# Minibinder design review: a Balneolaceae AIG2-like protein

The target is a gamma-glutamylcyclotransferase AIG2-like domain-containing protein from Balneolaceae.

Target sequence: MNDRYIVVYGLLKSMYDNEAAVFVRKHCRLVGEATFPGYLYDLENYPGVIYDEDSPFTVFGELFQITGDRVALTSFLDEFENVGPRFEHPNEYRKEVIPVTVGDKIYEASCYLYNRNPDGLKLIESGRYENIHGTRK

Starting binder: SKAVKRFESDLNFMLNKIINFEKWAEKKLEKDGGEETLELIRKEGASLLIFLIAMFAISVEMLFENLEKEAEEGGEEEEEEQ

Predicted complex (target, then binder):
């Protein structure tokens, strides 16, 4: 029924001041730094992530608790991430609930995961996307 | 000003979303004008509208905040250094 958390690992993180990141912070409360096993890829202007519980790499993101209008948040983020029937198929991202760790707690959080073949993409082994010039505009 | 240029970029971004929606809808109607297609177009239009309202509100808020910052910095007499 309810998905009260989202985890973000890229342009929606609190270090960014783009309009979508601002929208997230208006509708959510930052809980803390989240970790999960997976692969973080550099897509040049923005990142993508594959969740994989067997991955030797750790992805670092931010967990947000939804405090505002969930429908408005979901519609906005789907449009920002080009998720839906209007966009090229397969959609570049798919929304999925994944387990993430914040401190000593595990949360189930919605995440926009990379949904295409990652072959040839550059792996960010550190698991941290920090490109200050990233943009989807 | 820098604030105005950012706002113009946001407006262009929103305009492109609208243009792409119209093109997508036109393509769908060329293939199938049935009720299921019309309902899909209606649902997608409503979703886009929610996005545009939120995006525009944020863009306007940022415009005023950024203009205030520029004014507080002494209404700087900015000239191109070229």

All structures and binding effects described here are computed, not measured.

Round 1. Ala54 to Leu and Ser59 to Glu, both on binder helix 2, leave predicted binding about level with the parent, the best design so far. Leu54 meets the same target rings as alanine, Phe23 and Phe76. Glu59 puts a negative charge beside target Glu19, which loses its salt bridge to binder Arg6. The starting design remains the parent.

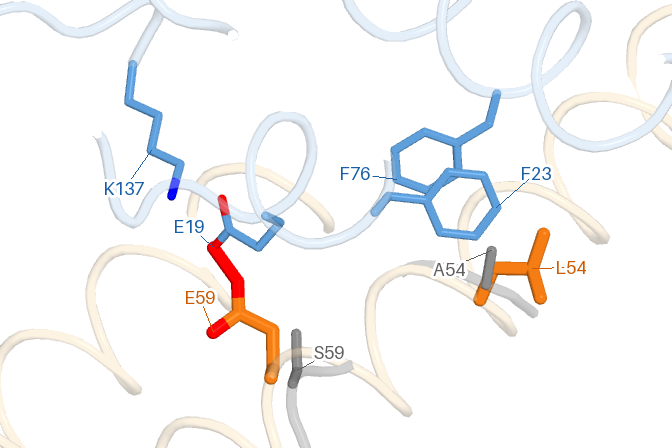
Ala54 to Leu and Ser59 to Glu near target Glu19, Phe23 and Phe76, with old side chains gray, new ones orange and target residues blue. Here and below, any dashes link polar atoms that lie close in one sampled model; the description keeps to bonds found in a majority of the models.

Round 2. For Asp10 to Gln, Ala54 to Ser and Met62 to Gln, the predicted verdict is neutral. On helix 1, Gln10 replaces a repulsion from target Glu19 with a hydrogen bond but gives up the salt bridge to target Lys137. Ser54 keeps alanine's contacts, while Gln62 leaves target Glu19 and Val22 to hydrogen-bond with the Asp17 backbone. These trades may cancel, and none is kept.

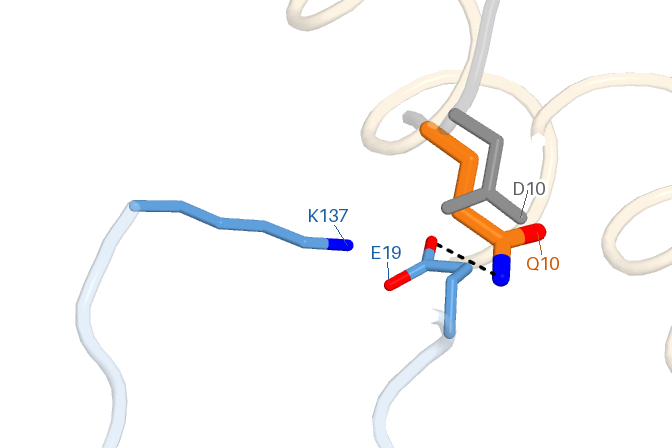
Asp10 to Gln, with target Glu19 and Lys137.

Round 3. With Phe13 to Met, Lys17 to Pro and Glu44 to Leu, predicted binding is greatly diminished. No reliable complex emerges. In the parent, Phe13 rests against target Lys137, Lys17 bonds to target Glu79 and Asn82, and Glu44 pairs with target Arg86. Both charged partners are removed, and proline probably disrupts helix 1.

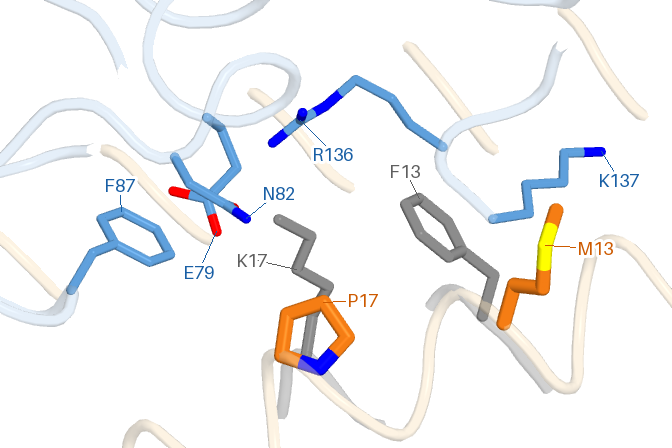
Lys17 to Pro and Phe13 to Met, overlaid on the parent's pose, with target Glu79, Asn82 and Lys137.

Round 4. Modeling suggests that Arg6 to Lys, Trp24 to Tyr and Ile50 to Ser hardly change binding. Lys6 retains a salt bridge to target Glu19, and Tyr24 still lies against target Arg86. Ser50 loses isoleucine's contact with target Ser75, which appears dispensable. The parent stands.

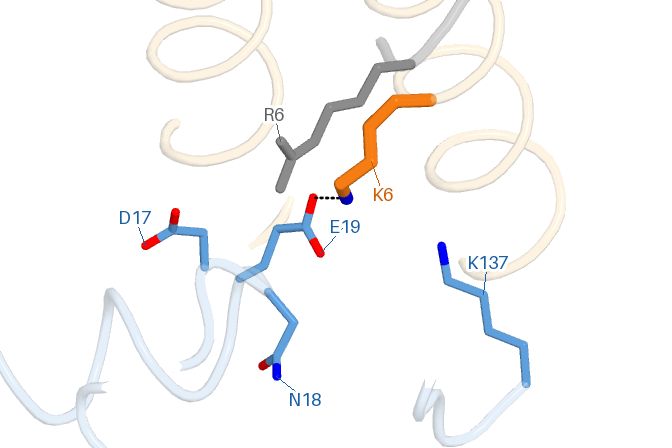
Arg6 to Lys, with target Asp17, Glu19 and Lys137.

Round 5. Glu44 to Met with Phe51 to Leu sharply lowers predicted affinity. The binder finds no dependable placement. Methionine cannot replace the salt bridge to target Arg86, and leucine removes the ring that sat against target Phe76, Glu79 and Phe80. Either loss could be responsible.

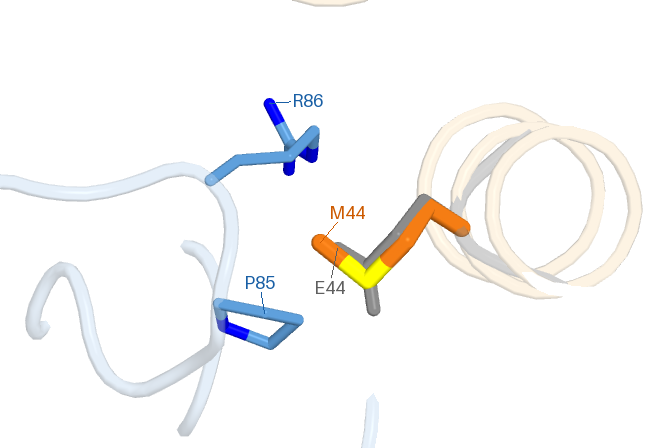
Glu44 to Met, overlaid on the parent's pose, with target Pro85 and Arg86.

Round 6. Asp10 to Asn, Met55 to Ser and Ile58 to Phe make a predicted regression from the parent. Asn10 exchanges the salt bridge to target Lys137 for a hydrogen bond to Arg136. Ser55 gains a hydrogen bond to target Glu19 but offers Phe76 less nonpolar surface, and Phe58 extends to target Lys26. Binder Phe51 and Ala54 lose contact with target Phe80 and Phe76 respectively, suggesting a poorer fit on the aromatic patch.

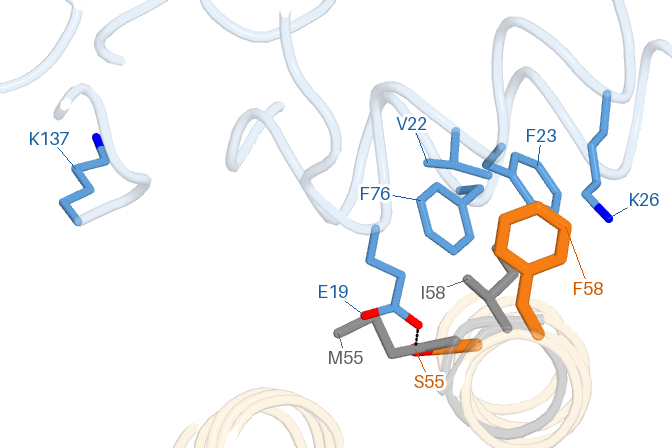
Ile58 to Phe and Met55 to Ser, with target Glu19, Phe23, Lys26 and Phe76.

Round 7. For Glu44 to Gln, Phe51 to Leu and Ala54 to Thr, the computed verdict is strongly unfavorable. Leu51 and Thr54 keep their target neighbors, though leucine may fill the space less well. Gln44 reduces the salt bridge with target Arg86 to a hydrogen bond, and binder Arg6 and Asp10 lose their salt bridges too. Weaker charge pairing may contribute.

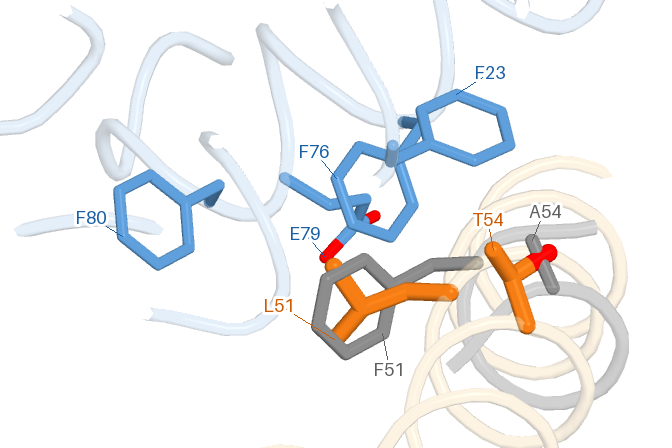
Phe51 to Leu and Ala54 to Thr, with target Phe23, Phe76, Glu79 and Phe80.

Round 8. With Asp10 to Gln, Glu44 to Trp and Ile58 to Tyr, modeled binding falls steeply. Trp44 covers target Pro85 and Arg86 but cannot form a salt bridge. Tyr58 reaches target Lys26 while leaving Val22, and Gln10 has no charge to pair with target Lys137. Gln10 was tolerated in round 2, so the other two mutations are likelier causes.

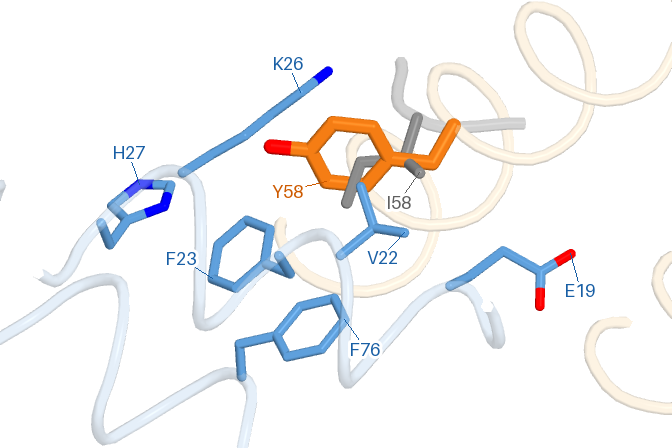
Ile58 to Tyr, with target Glu19, Val22, Phe23 and Lys26.

Round 9. The modeled complex suggests that Phe51 to His and Met62 to Phe loosen binding. His51 stays against target Phe76 and Glu79 but loses Phe80, and Phe62 shifts from target Glu19 toward Asp17. A smaller, more polar ring at 51 plausibly suits the hydrophobic patch less well.

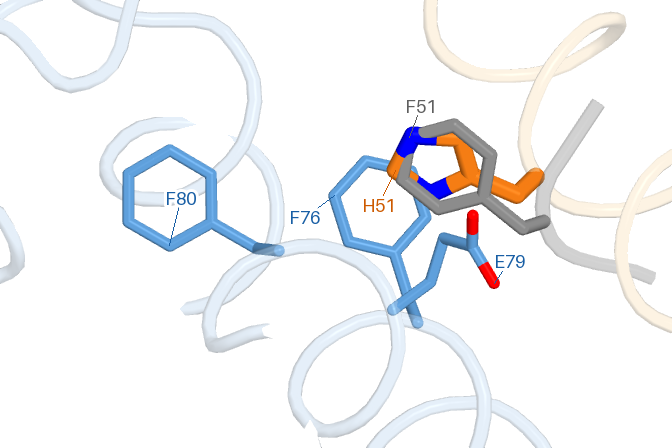
Phe51 to His, with target Phe76, Glu79 and Phe80.

Round 10. Phe13 to Lys, Lys17 to Leu and Phe51 to Leu cut predicted affinity heavily. No convincing binding mode remains. Lys13 would put a positive charge near target Lys137, Leu17 cannot bond to target Glu79 and Asn82 as lysine does, and position 51 again lacks its ring.

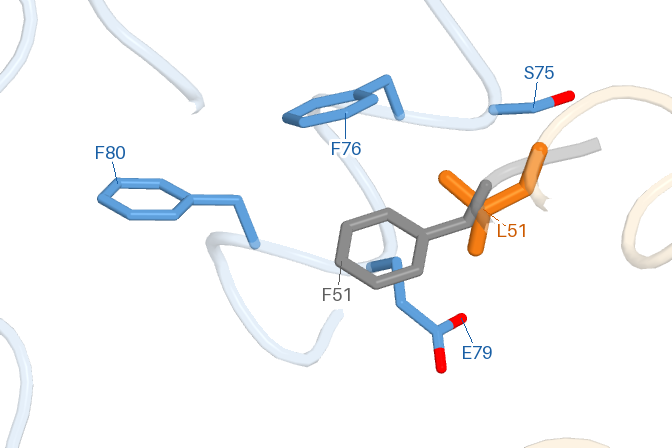
Phe51 to Leu, with target Phe76, Glu79 and Phe80.

Round 11. Met55 to Phe and Met62 to Leu give a predicted improvement on the parent. Phe55 contacts target Glu19 and Phe76 as methionine did, perhaps fitting better as a rigid ring beside another ring. Leu62 keeps target Glu19 but lets go of Val22, and binder Ser47 gains a hydrogen bond to target Ser75. Neither mutation can be credited alone, and both enter the new parent.

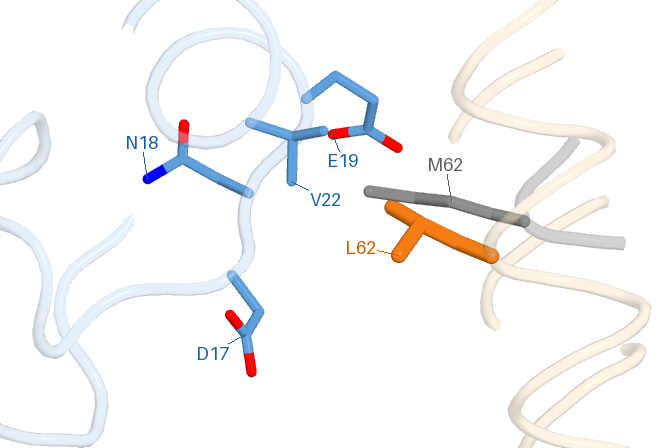
Met62 to Leu, with target Asp17, Glu19 and Val22.

Round 12. For Phe13 to Glu and Trp24 to Glu, the predicted verdict is very unfavorable. The model cannot settle on a complex. Glutamates might seem good partners for target Lys137 and Arg86, but those long side chains apparently benefit more from the broad aromatic faces they lay against.

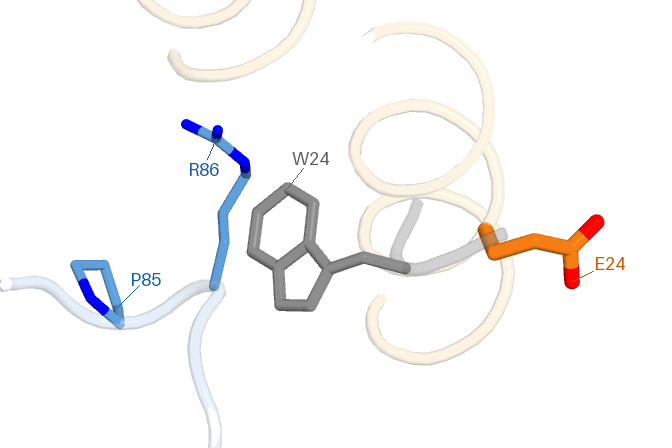
Trp24 to Glu, overlaid on the parent's pose, with target Pro85 and Arg86.

Round 13. With Phe21 to Glu and Ser59 to His, predicted binding is much weakened. Phe21 had lain against target Arg86 and Ser59 had grazed target Glu19, but neither replacement holds a consistent contact. The binder shifts, and its Asp10 and Phe13 disengage from target Lys137.

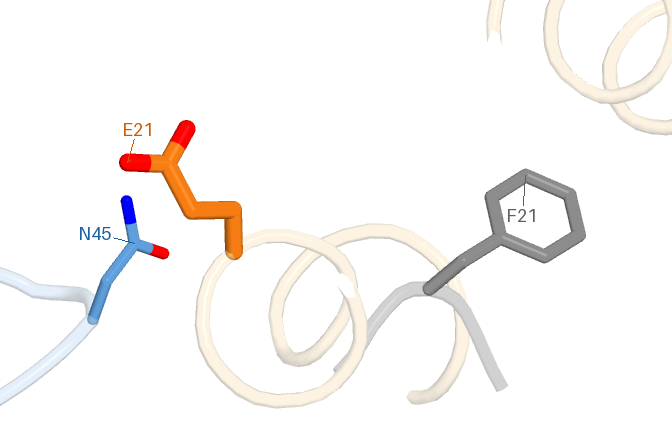
Phe21 to Glu, with the parent overlaid on the new pose and target Asn45 shown.

Round 14. Modeling suggests that Glu44 to Ile, Phe51 to Asn and Glu61 to Asp loosen binding drastically. No trustworthy pose results. Ile44 cannot pair with target Arg86, Asn51 offers a small polar group to target Phe76 and Phe80, and the shorter Asp61 may struggle to reach glutamate's partner, target Lys26.

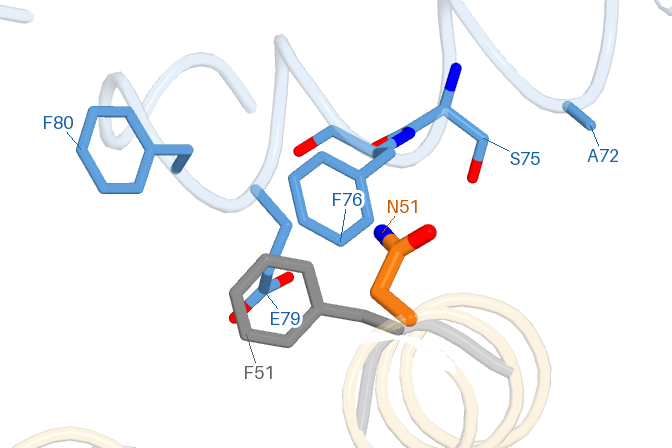
Phe51 to Asn, overlaid on the parent's pose, with target Phe76, Glu79 and Phe80.

Round 15. Phe55 to Ile with Ile58 to Lys greatly lowers predicted affinity. Ile55 loses target Phe76, and Lys58 loses target Val22 and Phe23, leaving both touching only Glu19. Helix 2 probably suffers from uncovering this hydrophobic surface.

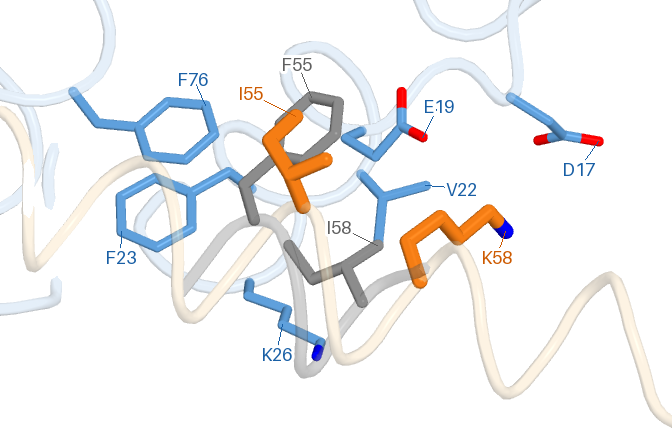
Ile58 to Lys and Phe55 to Ile, with target Glu19, Val22, Phe23 and Phe76.

Round 16. Asp10 to Ser, Phe21 to Tyr and Leu48 to Met are a predicted advance on the parent. Ser10 surrenders the salt bridge to target Lys137 but hydrogen-bonds to target Glu19, which aspartate repelled. Tyr21 only brushes target Arg86, and Met48 is similarly light on Glu79 and Arg86. Binder Phe13 gains target Phe80, and binder Ser47 bonds to target Glu79. All three mutations carry forward.

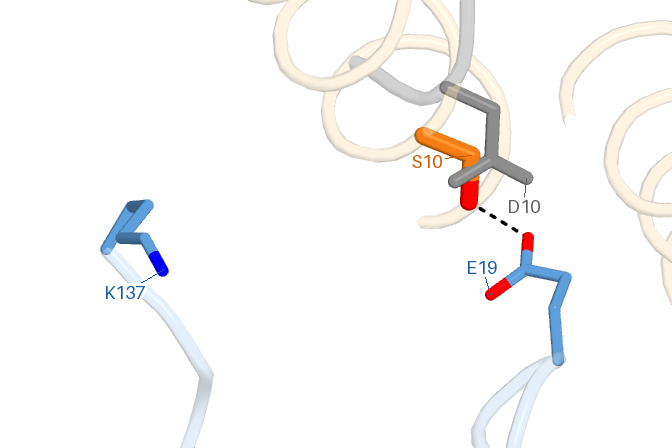
Asp10 to Ser, with target Glu19 and Lys137.

Round 17. For Phe13 to His, Tyr21 to Leu and Phe55 to Met, the computed verdict is unfavorable. His13 keeps target Arg136 but loses Phe80 and Lys137. Leu21 sits against target Arg86, and Met55 retains target Glu19 and Phe76. The contacts point toward position 13, though losing the ring at 55 may also matter.

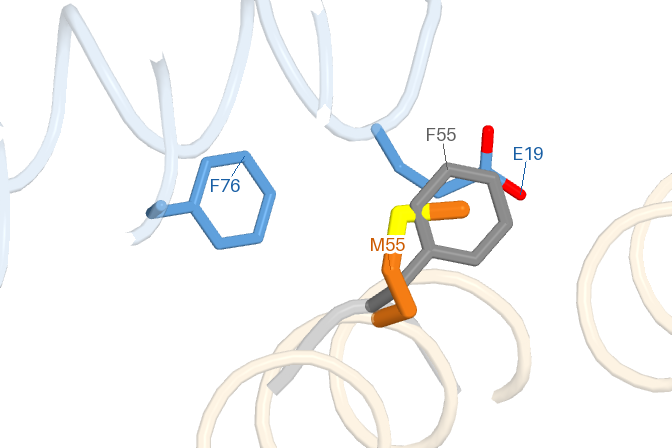
Phe55 to Met, with target Glu19 and Phe76.

Round 18. With Tyr21 to Phe and Met48 to Leu, predicted binding is essentially preserved, and the parent stays. Phe21 regains firm contact with target Arg86, and Leu48 with target Glu79. Because this undoes all of round 16 except Ser10, the serine likely supplies that gain. Gln10 also bonded to target Glu19 in round 2 without a net benefit, so serine's small size or the surrounding mutations may matter.

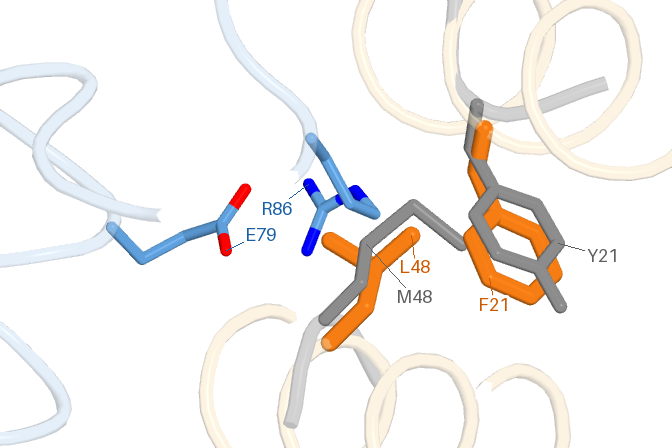
Met48 to Leu and Tyr21 to Phe, with target Glu79 and Arg86.

The best design is the one from round 16, carrying Ser10, Tyr21, Met48, Phe55 and Leu62. It is predicted to bind far better than the start, with a confidently modeled interface.

Final binder: SKAVKRFESSLNFMLNKIINYEKWAEKKLEKDGGEETLELIRKEGASMLIFLIAFFAISVELLFENLEKEAEEGGEEEEEEQ

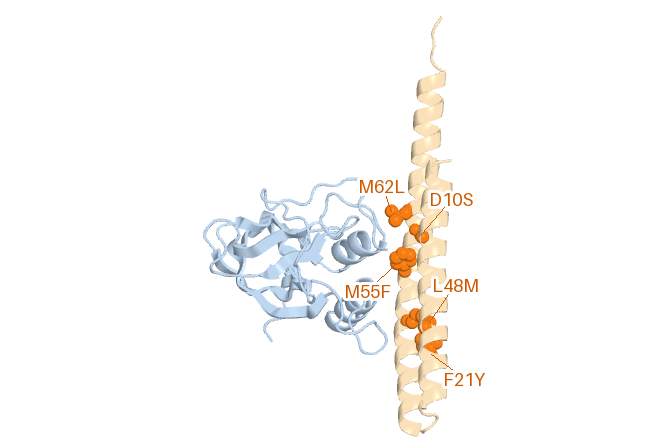
The final complex, with the target pale blue, the binder pale orange and side chains that differ from the start as orange spheres.

The predictions favor a hydrophobic helix 2 face over target Val22, Phe23, Phe76 and Phe80, built from binder Phe51, Phe55 and Ile58, with Leu62 at its edge. On helix 1, they favor Phe13 against target Phe80, Arg136 and Lys137, and an aromatic residue at 24 against target Arg86. Binder positions 48, 50 and 54 look more forgiving, and 21 accepts Phe or Tyr.

Around that core, the models favor matched polar partners on the binder: Arg or Lys at 6 and a small, neutral Ser10 for target Glu19, Lys17 for target Glu79 and Asn82, Glu44 for target Arg86, and Glu61 for target Lys26. They disfavor charges at binder positions 13, 21, 24 and 58, and proline within helix 1. Every variant replacing binder Phe13, Lys17, Glu44, Phe51 or Ile58 is predicted to bind worse, although each carries other mutations, so the individual costs remain inferences.